# Interface swaps in a nanobody designed against serralysin

The target was serralysin, a secreted metalloprotease of Pseudomonas, or possibly one domain of it. The site spanned a face of beta strands, neighbouring loops and a short helical segment.

Target sequence: MFSVWDGGGNDTLDFSGFTQNQKINLTATSFSDVGGLVGNVSIAKGVTIENAFGGSGNDLIIGNQVANTIKGGAGNDLIYGGGGADQLWGGAGSDTFVYGASSDSKPGAADKIFDFTSGSDKIDLSGITKGAGVTFVNAFTGHAGDAVLTYASGTNLGTLAVDFSGHGVADFLVTTVGQAAASDIVA

Starting nanobody (VHH) sequence: DVQLVESGGGLVQPGGSLRLSCAASGRTDSLNVMGWFRQAPGKEREFIGAILFIIDIPYYAVSEKGRFTISRDNSKNTLYLQMNSLRPEDTAVYYCAALENFFGIREAEKYDYWGQGTLVTVSS

Here is the predicted structure of the unmutated complex.
């Protein structure tokens, strides 16, 4: 077992050198499964780690409530950024970015997915929608579940904005480098 | 080993509600996911939804249109399925399943443990 402690700063758990499926958890007092071992890395109480890098296996990477930098690496990774304005890379493979609440990526503190590959990567909002889906529109209509999906080819930047509350404004926002299509959104 | 026992199935009228329970026992510390599937006569087993324990986030099939809610009692290793606004097409055997892995959550063939199923019949 290996415990992580830190006096502050911007800290990284870099497990990019491994080929096994890993479970990397940035929450305080949590345990991670690294390099094919189970529960072998922990984060001490009161410690905040900001960044996590997975390897070439199929990894589960769990952020915390601060802004995190998460890189899945190769393989089919499942990435939960948590709260905060996260910087996310799925890497090679078919990766899924999971959101459990609109506050996980909100306007003013939105996640950015730096390597989104349409047809391969997915954004899973089904935990928020309970499978009710979203309605893609050009502008919010005041109906809960309206989603605006934009892409600017000149900058290769996209946005997914959702009005979950039905108040006519986005309460969920994610930006992507790379175009996300409606078929990439699991809702 | 892990045992899953469903309960709460039965006959209900269209528009009604049911709450299904799945109690897990045995070597439950190895589980990362518990979920619900259903199988109507002549159809393949269909994903309804699941919870990944470590982040406590539910995953739902898009076809349920918000009518179903999955929840978990963390202290008792019990998964619930609250089904509202039931329709005749919801008639099926409902299965609880558990997965030691954390990927393939939506794929029945990836699940390691299965309950015996509980029949839900929606008819007038």
């Amino acid at each position: 077992m290996f415990s992580v402690w830190d006096g502050g700063g911007n800290d990284t758990l870099d497990f990019s050198g491994f080929t096994q499926n890993q479970k990397i958890n940035l929450t305080a007092t949590s345990f991670s499964d690294v390099g094919g071992l189970v529960g072998n890395v922990s984060i001490a109480k009161g410690v905040t780690i900001e960044n996590a890098f997975g390897g070439s296996g199929n990894d589960l990477i769990i952020g915390n409530q601060v802004a995190n930098t998460i890189k899945g690496g190769a393989g089919n990774d499942l990435i939960y950024g948590g709260g905060g304005a996260d910087q996310l890379w799925g890497g090679a493979g078919s990766d899924t970015f999971v959101y459990g609440a609109s506050s996980d990526s909100k306007p003013g503190a939105a996640d950015k997915i730096f390597d989104f590959t349409s047809g391969s990567d997915k954004i899973d909002l089904s935990g928020i929608t309970k499978g009710a889906g979203v309605t893609f529109v050009n502008a919010f209509t005041g109906h809960a579940g309206d989603a605006v999906l934009t892409y600017a080819s000149g900058t290769n930047l996209g946005t997914l904005a959702v009005d979950f509350s039905g108040h006519g404004v986005a309460d969920f926002l994610v930006t992507t480098v790379g175009q996300a299509a409606a078929s990439d959104i699991v809702a | 080993d892990v045992q899953l026992v469903e309960s709460g199935g039965g006959l209900v009228q269209p528009g009604g509600s049911l709450r299904l329970s799945c109690a897990a026992s045995g070597r439950t510390d190895s589980l990362n996911v518990m979920g619900w599937f259903r199988q109507a006569p002549g159809k393949e087993r269909e994903f309804i939804g699941a919870i990944l324990f470590i982040i406590d986030i539910p995953y739902y099939a898009v076809s349920e249109k918000g009518r179903f809610t999955i929840s978990r009692d963390n202290s008792k290793n019990t998964l619930y399925l609250q089904m509202n606004s039931l329709r005749p097409e919801d008639t099926a055997v409902y299965y609880c399943a558990a997965l030691e892995n954390f990927f393939g959550i939506r794929e029945a063939e990836k699940y390691d443990y299965w309950g015996q199923g509980t029949l839900v019949t929606v008819s007038s």

Numbering ran sequentially along each chain, not by an antibody scheme. All structures and outcomes were computed predictions, and none was checked by experiment.

In the starting model, the binder's CDR2 lay across target Leu60, Ile62, Tyr80 and Val98. CDR1 reached target Lys23, CDR3 met target Asn58 to Leu60, Asp124 and Ser126, and the framework bordered target Ser126 to Gly131. Each variant was made from, and compared with, the parent sequence, meaning the best design at that point.

## 1. Arginine 106 to tyrosine

Swapping arginine 106 to tyrosine in CDR3 gave much lower predicted affinity. The arginine had formed a salt bridge with target Asp124 and a hydrogen bond to target Ser126. Losing the charge pair may have mattered in this background, but the variant could not be placed reliably enough to tell.

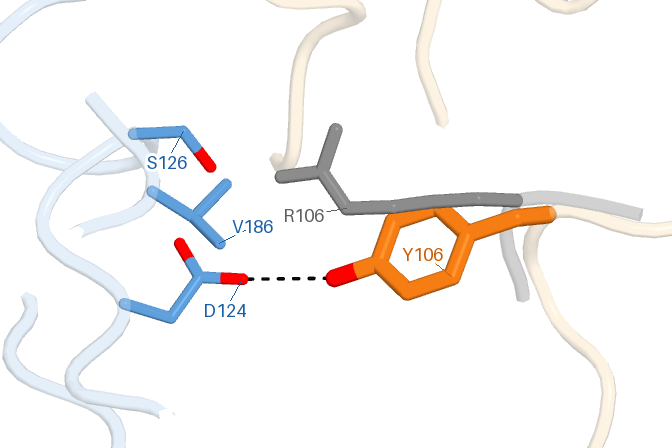
Arginine 106 to tyrosine, with the old side chain in gray, the new one in orange, and target Asp124, Ser126 and Val186 in blue. Throughout, dashed lines are the polar contacts of just the one model drawn; some don't hold up in repeat predictions, and the text doesn't count them.

## 2. Swaps at 32, 54, 102 and 106

This variant combined asparagine 32 to glutamine, isoleucine 54 to glutamine, phenylalanine 102 to valine and arginine 106 to leucine. Predicted binding was greatly reduced. In the parent sequence, binder Asn32 (CDR1) hydrogen-bonded to target Lys23, while binder Ile54 (CDR2) and Phe102 (CDR3) covered target Ile62 and Leu60, respectively. With every CDR altered and no dependable model, the cause could not be assigned.

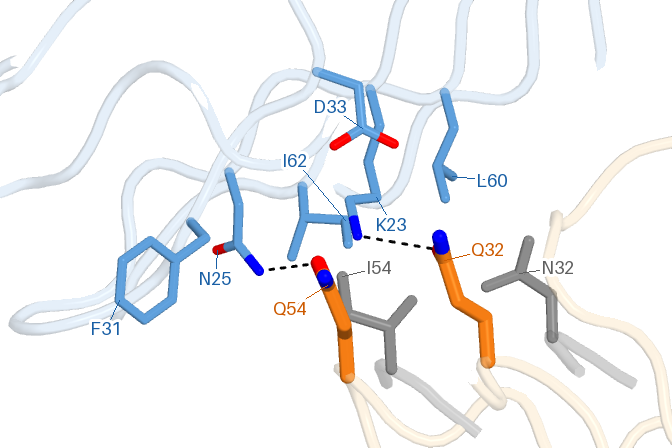
Isoleucine 54 to glutamine and asparagine 32 to glutamine, near target Lys23, Leu60 and Ile62.

## 3. Swaps at 32, 55, 57 and 103

With asparagine 32 to glutamine, isoleucine 55 to valine, isoleucine 57 to phenylalanine and phenylalanine 103 to asparagine, the modelled interface deteriorated sharply. The CDR2 isoleucines had rested against target Tyr80, whereas binder Phe103 had only grazed the target. Reshaping that hydrophobic cover was one possible cause, though no trustworthy complex emerged.

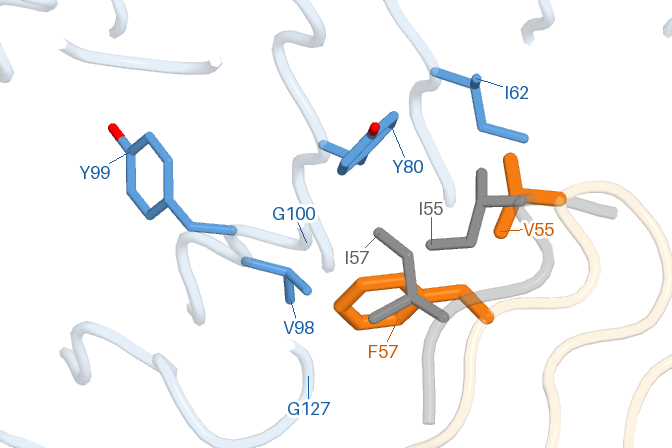
Isoleucine 57 to phenylalanine and isoleucine 55 to valine, beside target Ile62, Tyr80 and Val98.

## 4. Swaps at 32, 54, 59 and 102

Asparagine 32 to glutamine, isoleucine 54 to leucine, tyrosine 59 to tryptophan and phenylalanine 102 to methionine together made predicted affinity far lower. Binder Gln32 and Leu54 kept their predecessors' partners. Binder Trp59, in CDR2, held target Val98 but exchanged Asp124 for Leu78, and binder Met102 retained target Leu60 while losing Asn58 and Asp59. The replaced aromatics seemed the likelier causes, although neither was isolated.

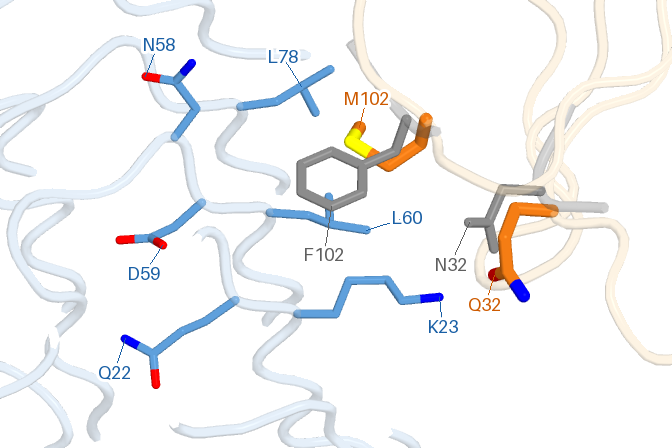
Phenylalanine 102 to methionine and asparagine 32 to glutamine, with target Lys23, Asn58, Asp59 and Leu60.

## 5. Swaps at 32 and 53

Asparagine 32 to aspartate, paired with phenylalanine 53 to leucine, improved predicted binding. The hydrogen bond from position 32 to target Lys23 became a salt bridge, with little change in side-chain size. Binder position 53 in CDR2 made no lasting contact before or after, so the charge pair was the more plausible, though unproven, explanation. Both swaps entered the parent sequence.

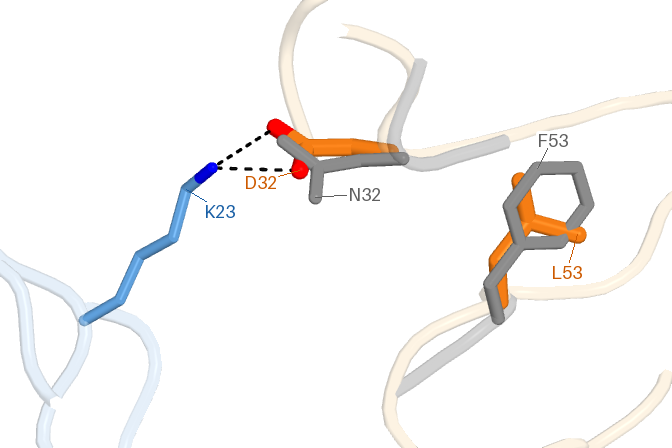
Asparagine 32 to aspartate and phenylalanine 53 to leucine, shown with target Lys23.

## 6. Isoleucine 57 to leucine

After the CDR2 swap of isoleucine 57 to leucine, predicted affinity was higher. The side chain stayed against target Tyr80 and met target Val98 in place of Gly100. Moving the branch point outward probably let the same hydrophobic volume reach a more substantial nonpolar partner. The swap was carried forward.

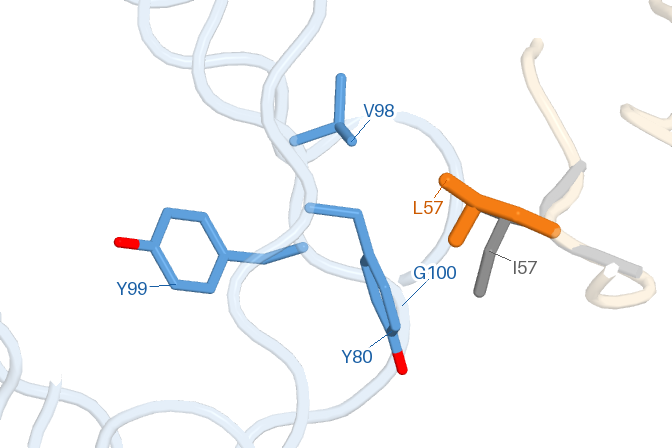
Isoleucine 57 to leucine, among target Tyr80, Val98, Tyr99 and Gly100.

## 7. Isoleucine 55 to tryptophan

Changing isoleucine 55 to tryptophan strongly reduced predicted binding. The indole preserved the contacts with target Ile62 and Tyr80, reached target Thr27 and added a hydrogen bond to that tyrosine. These contacts did not explain the loss, although such a bulky ring may have been costly to accommodate. The isoleucine stayed.

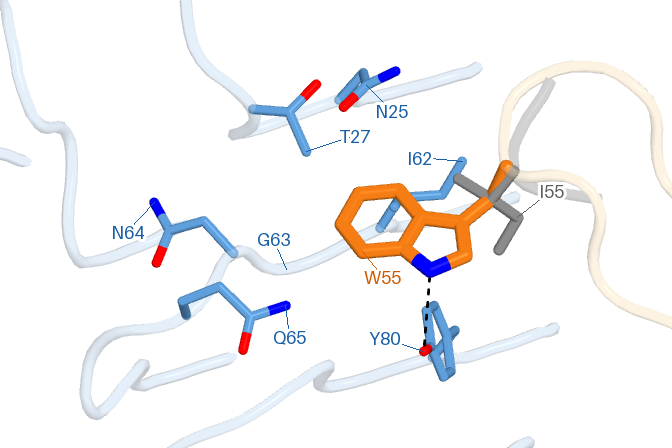
Isoleucine 55 to tryptophan, next to target Thr27, Ile62 and Tyr80.

## 8. Swaps at 54 and 106

When isoleucine 54 to leucine was combined with arginine 106 to leucine, the modelled interface deteriorated markedly. Binder Leu54 still lay against target Ile62, but binder Leu106 found no stable partner. A leucine side chain cannot make polar bonds to target Asp124 or Ser126, which suggested position 106 as the main cause without excluding position 54.

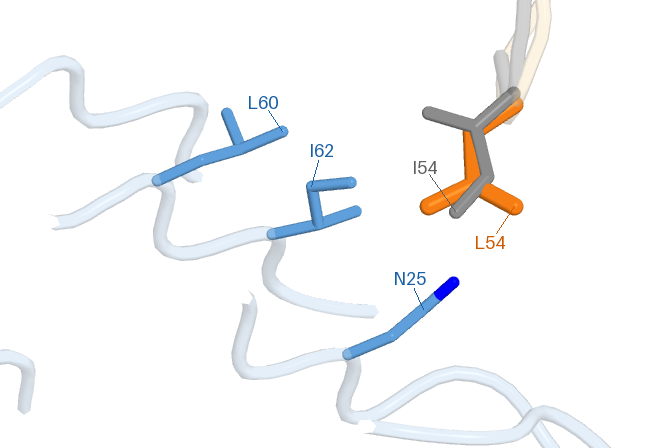
Isoleucine 54 to leucine, with target Asn25, Leu60 and Ile62.

## 9. Asparagine 101 to aspartate

The CDR3 swap of asparagine 101 to aspartate left predicted binding essentially unchanged. Neither residue engaged the target consistently, so the added charge presumably had nothing to pair with. The parent sequence was retained.

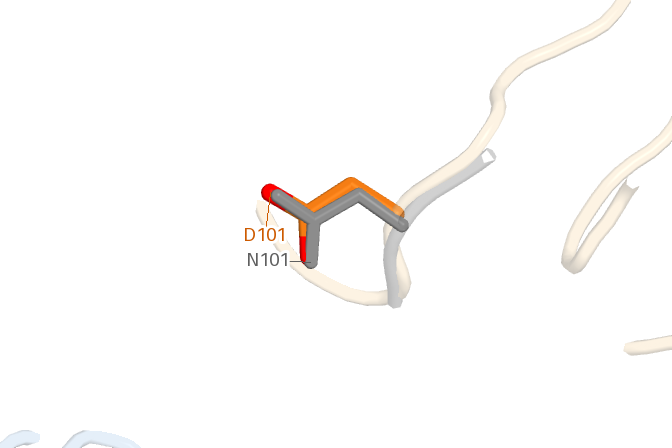
Asparagine 101 to aspartate, with no target residue near enough to draw.

## 10. Swaps at 32, 52, 57 and 102

This variant carried aspartate 32 to tryptophan, leucine 52 to glutamate, leucine 57 to methionine and phenylalanine 102 to arginine. Its predicted affinity was far lower, and its placement was too uncertain to show new contacts. The swaps removed the acidic partner of target Lys23 and put charges where binder Leu52 and Phe102 had covered target Leu60, both plausibly unfavorable changes.

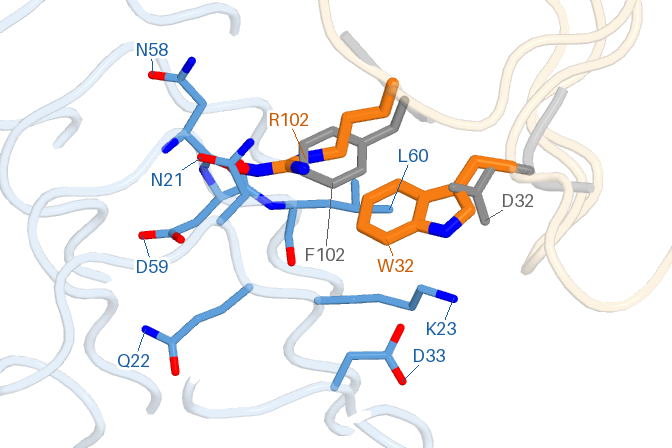
Phenylalanine 102 to arginine and aspartate 32 to tryptophan, near target Lys23, Asp59 and Leu60.

## 11. Swaps at 100, 103, 105 and 106

This variant altered CDR3 with glutamate 100 to asparagine, phenylalanine 103 to leucine, isoleucine 105 to valine and arginine 106 to tyrosine. The modelled interface improved, and all four swaps were carried forward. Binder Leu103 kept target Asn76 and added Asn58, while binder Tyr106 hydrogen-bonded to target Asp124 and Ser126, the arginine's former partners. Binder Asn100 and Val105 made no persistent contact.

The same tyrosine had fared very poorly alone in variant 1. Its effect apparently depended on the surrounding sequence, whether the neighbouring swaps or those adopted earlier, and no single change could be credited.

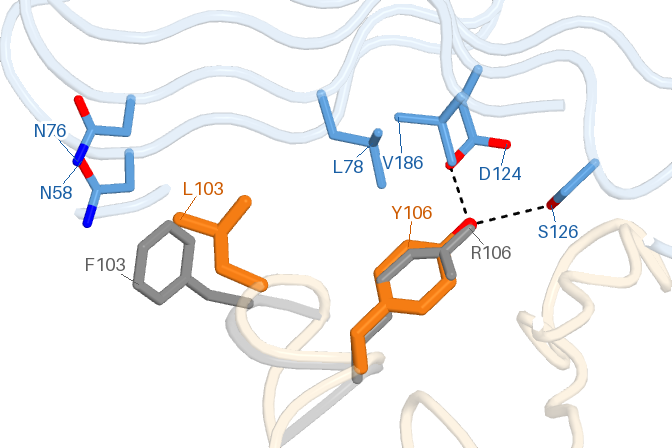
Arginine 106 to tyrosine and phenylalanine 103 to leucine, with target Asn58, Asn76, Asp124 and Ser126.

## 12. Phenylalanine 102 to histidine

With phenylalanine 102 to histidine, predicted binding was severely reduced. The phenyl ring had nestled among target Lys23, Asn58, Asp59, Leu60 and Leu78. Histidine hydrogen-bonded to the target backbone from Asn58 to Leu60, but its packing shrank to Asp59 and Leu60, and binder Tyr59 lost target Asp124. The polar bonds evidently did not compensate for the broader nonpolar fit.

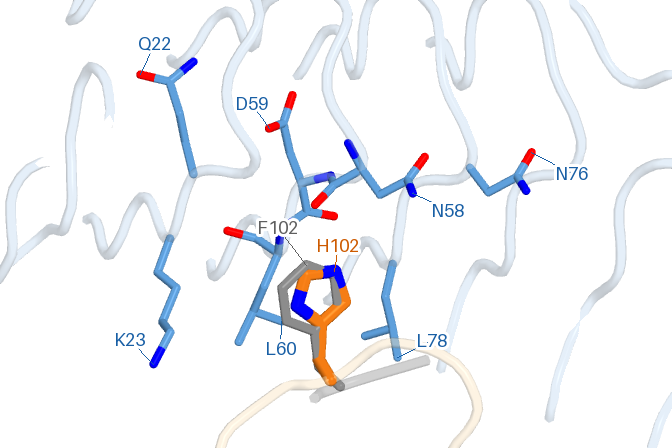
Phenylalanine 102 to histidine, among target Lys23, Asn58, Asp59, Leu60 and Leu78.

## 13. Swaps at 32, 52, 57 and 58

Aspartate 32 to tryptophan, leucine 52 to isoleucine, leucine 57 to tryptophan and proline 58 to arginine gave much lower predicted affinity. The tryptophans made broad contacts, but the salt bridge to target Lys23 vanished, binder Ile52 only brushed target Leu60, and binder Arg58 lost the proline's contact with target Gly127. The nanobody shifted, detaching its Tyr59 from target Val98 and Asp124 and breaking its Tyr60 backbone bond to target Ser126. The added bulk may have displaced it.

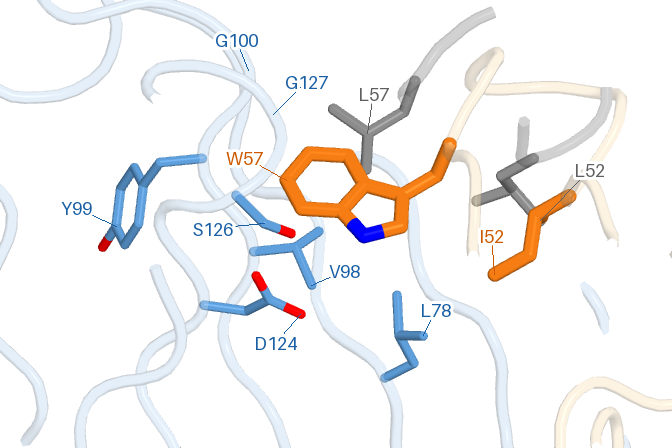
Leucine 57 to tryptophan and leucine 52 to isoleucine, beside target Leu78, Val98, Asp124 and Gly127.

## 14. Swaps at 52, 59, 102 and 103

Under leucine 52 to methionine, tyrosine 59 to phenylalanine, phenylalanine 102 to tyrosine and leucine 103 to glutamate, the modelled interface deteriorated greatly. Binder Met52 gained target Leu78, and binder Glu103 hydrogen-bonded to target Asn58 but left Asn76. Binder Phe59 made only glancing contact, Tyr102 retained just target Lys23 and Leu60, and binder Tyr106 lost its bond to target Ser126. Even a hydroxyl might therefore matter at positions 59 and 102, though the effects were not separated.

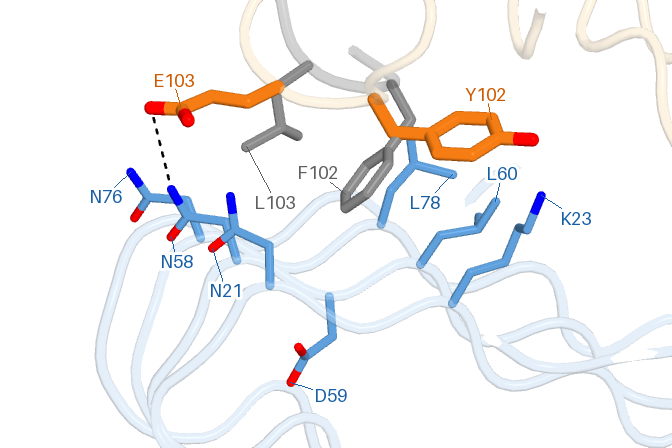
Phenylalanine 102 to tyrosine and leucine 103 to glutamate, with target Lys23, Asn58, Leu60 and Asn76.

## 15. Tyrosine 59 to methionine

Swapping tyrosine 59 to methionine reduced predicted binding. Where the ring had sat against target Val98 and Asp124, methionine merely skimmed the surface. Binder Pro58 also lost target Gly127, and binder Tyr106 its bond to target Ser126, suggesting that the tyrosine at 59 helped hold its neighbours in place.

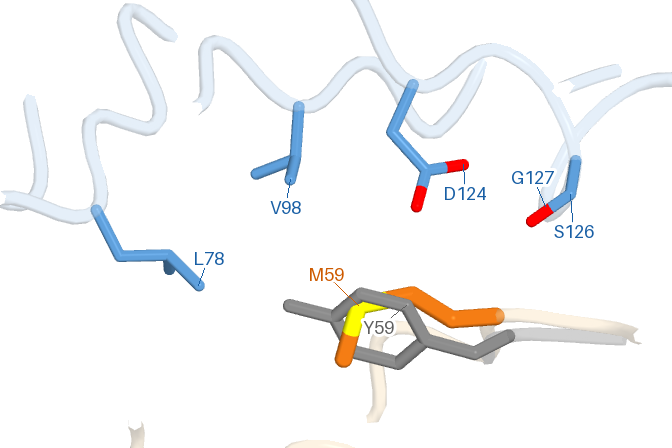
Tyrosine 59 to methionine, near target Val98, Asp124, Ser126 and Gly127.

## 16. Aspartate 32 to tyrosine

For aspartate 32 to tyrosine, predicted affinity was lower. The salt bridge with target Lys23 gave way to contact with target Leu60, and the lysine now lay against binder Ile54 instead of Phe102. This single swap supported the inference that the charge pair was worth more than extra nonpolar surface.

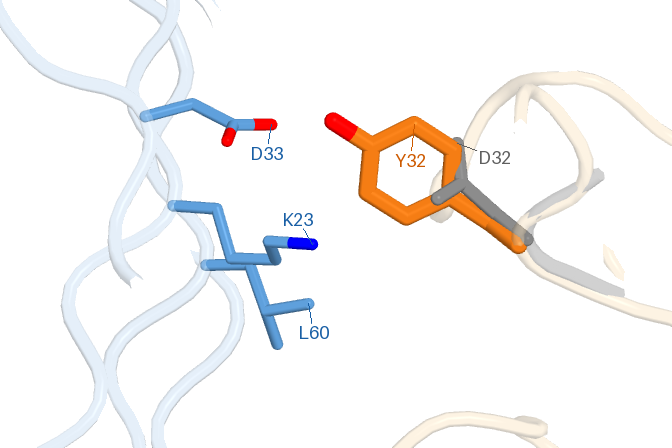
Aspartate 32 to tyrosine, with target Lys23, Asp33 and Leu60.

## 17. Swaps at 52, 57, 59 and 106

Combining leucine 52 to isoleucine, leucine 57 to tyrosine, tyrosine 59 to isoleucine and tyrosine 106 to valine sharply reduced predicted binding. Binder Ile52 and Ile59 scarcely reached the target, and Val106 lost the bonds to target Asp124 and Ser126. The nanobody moved, letting its Tyr57 hydrogen-bond to target Asp124 and its Asp56 pair with target Lys130, but bringing its Asp32 near the like-charged target Asp33. The new interactions seemingly could not repay those losses.

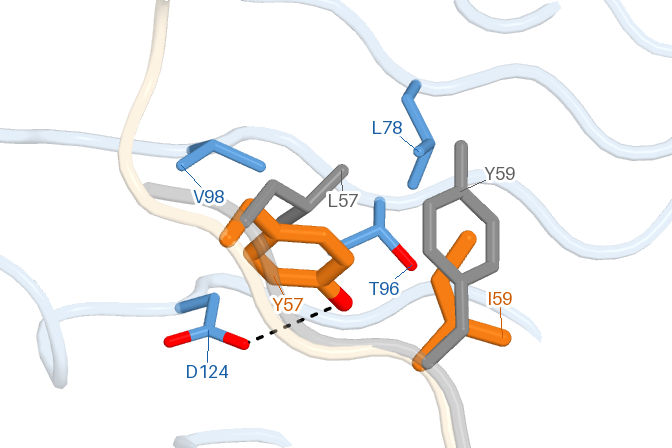
Leucine 57 to tyrosine and tyrosine 59 to isoleucine near target Leu78, Val98 and Asp124, with the old binder superimposed on the new pose.

## The resulting design

Variant 11 was the best overall, with a confidently modelled interface and much higher predicted affinity than the start. It combined its own CDR3 swaps with those of variants 5 and 6.

Final sequence: DVQLVESGGGLVQPGGSLRLSCAASGRTDSLDVMGWFRQAPGKEREFIGAILLIIDLPYYAVSEKGRFTISRDNSKNTLYLQMNSLRPEDTAVYYCAALNNFLGVYEAEKYDYWGQGTLVTVSS

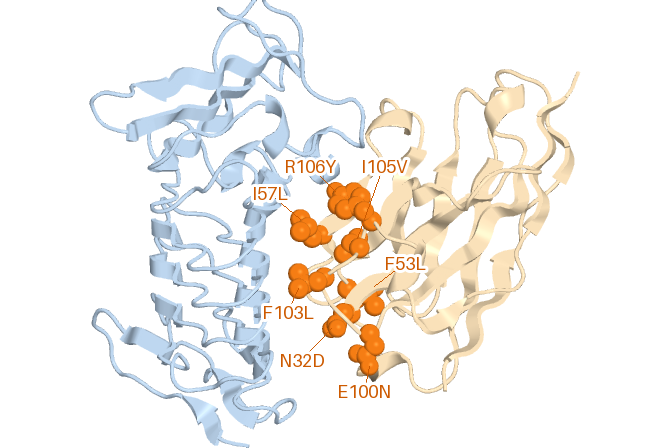
The whole final complex, with the target in pale blue, the binder in pale orange and side chains that differ from the start as orange spheres.

## What this target wanted from a binder

The predictions favored aspartate at binder position 32, opposite target Lys23, and medium-sized aliphatic side chains in CDR2 (Leu52, Ile54, Ile55 and Leu57) over target Leu60, Ile62, Tyr80 and Val98. Single swaps supported keeping binder Phe102 around target Leu60 and binder Tyr59 against target Val98 and Asp124. The preferences at binder positions 52 and 54, and for Leu103, rested only on combined swaps.

Binder position 106 appeared to need hydrogen bonds to target Asp124 and Ser126, supplied by arginine initially and by tyrosine only in the later background. Framework Tyr60, Lys65 and Gly66 provided backbone bonds to target Ser126, Gly131 and Lys130, respectively, and were never varied.

The models disfavored tryptophan at binder position 55, histidine at 102, methionine at 59 and tyrosine at 32, as well as every combination with an aliphatic residue at 106. Overall, they favored well-matched size and charge over extra contacts gained through bulk or at the expense of existing packing.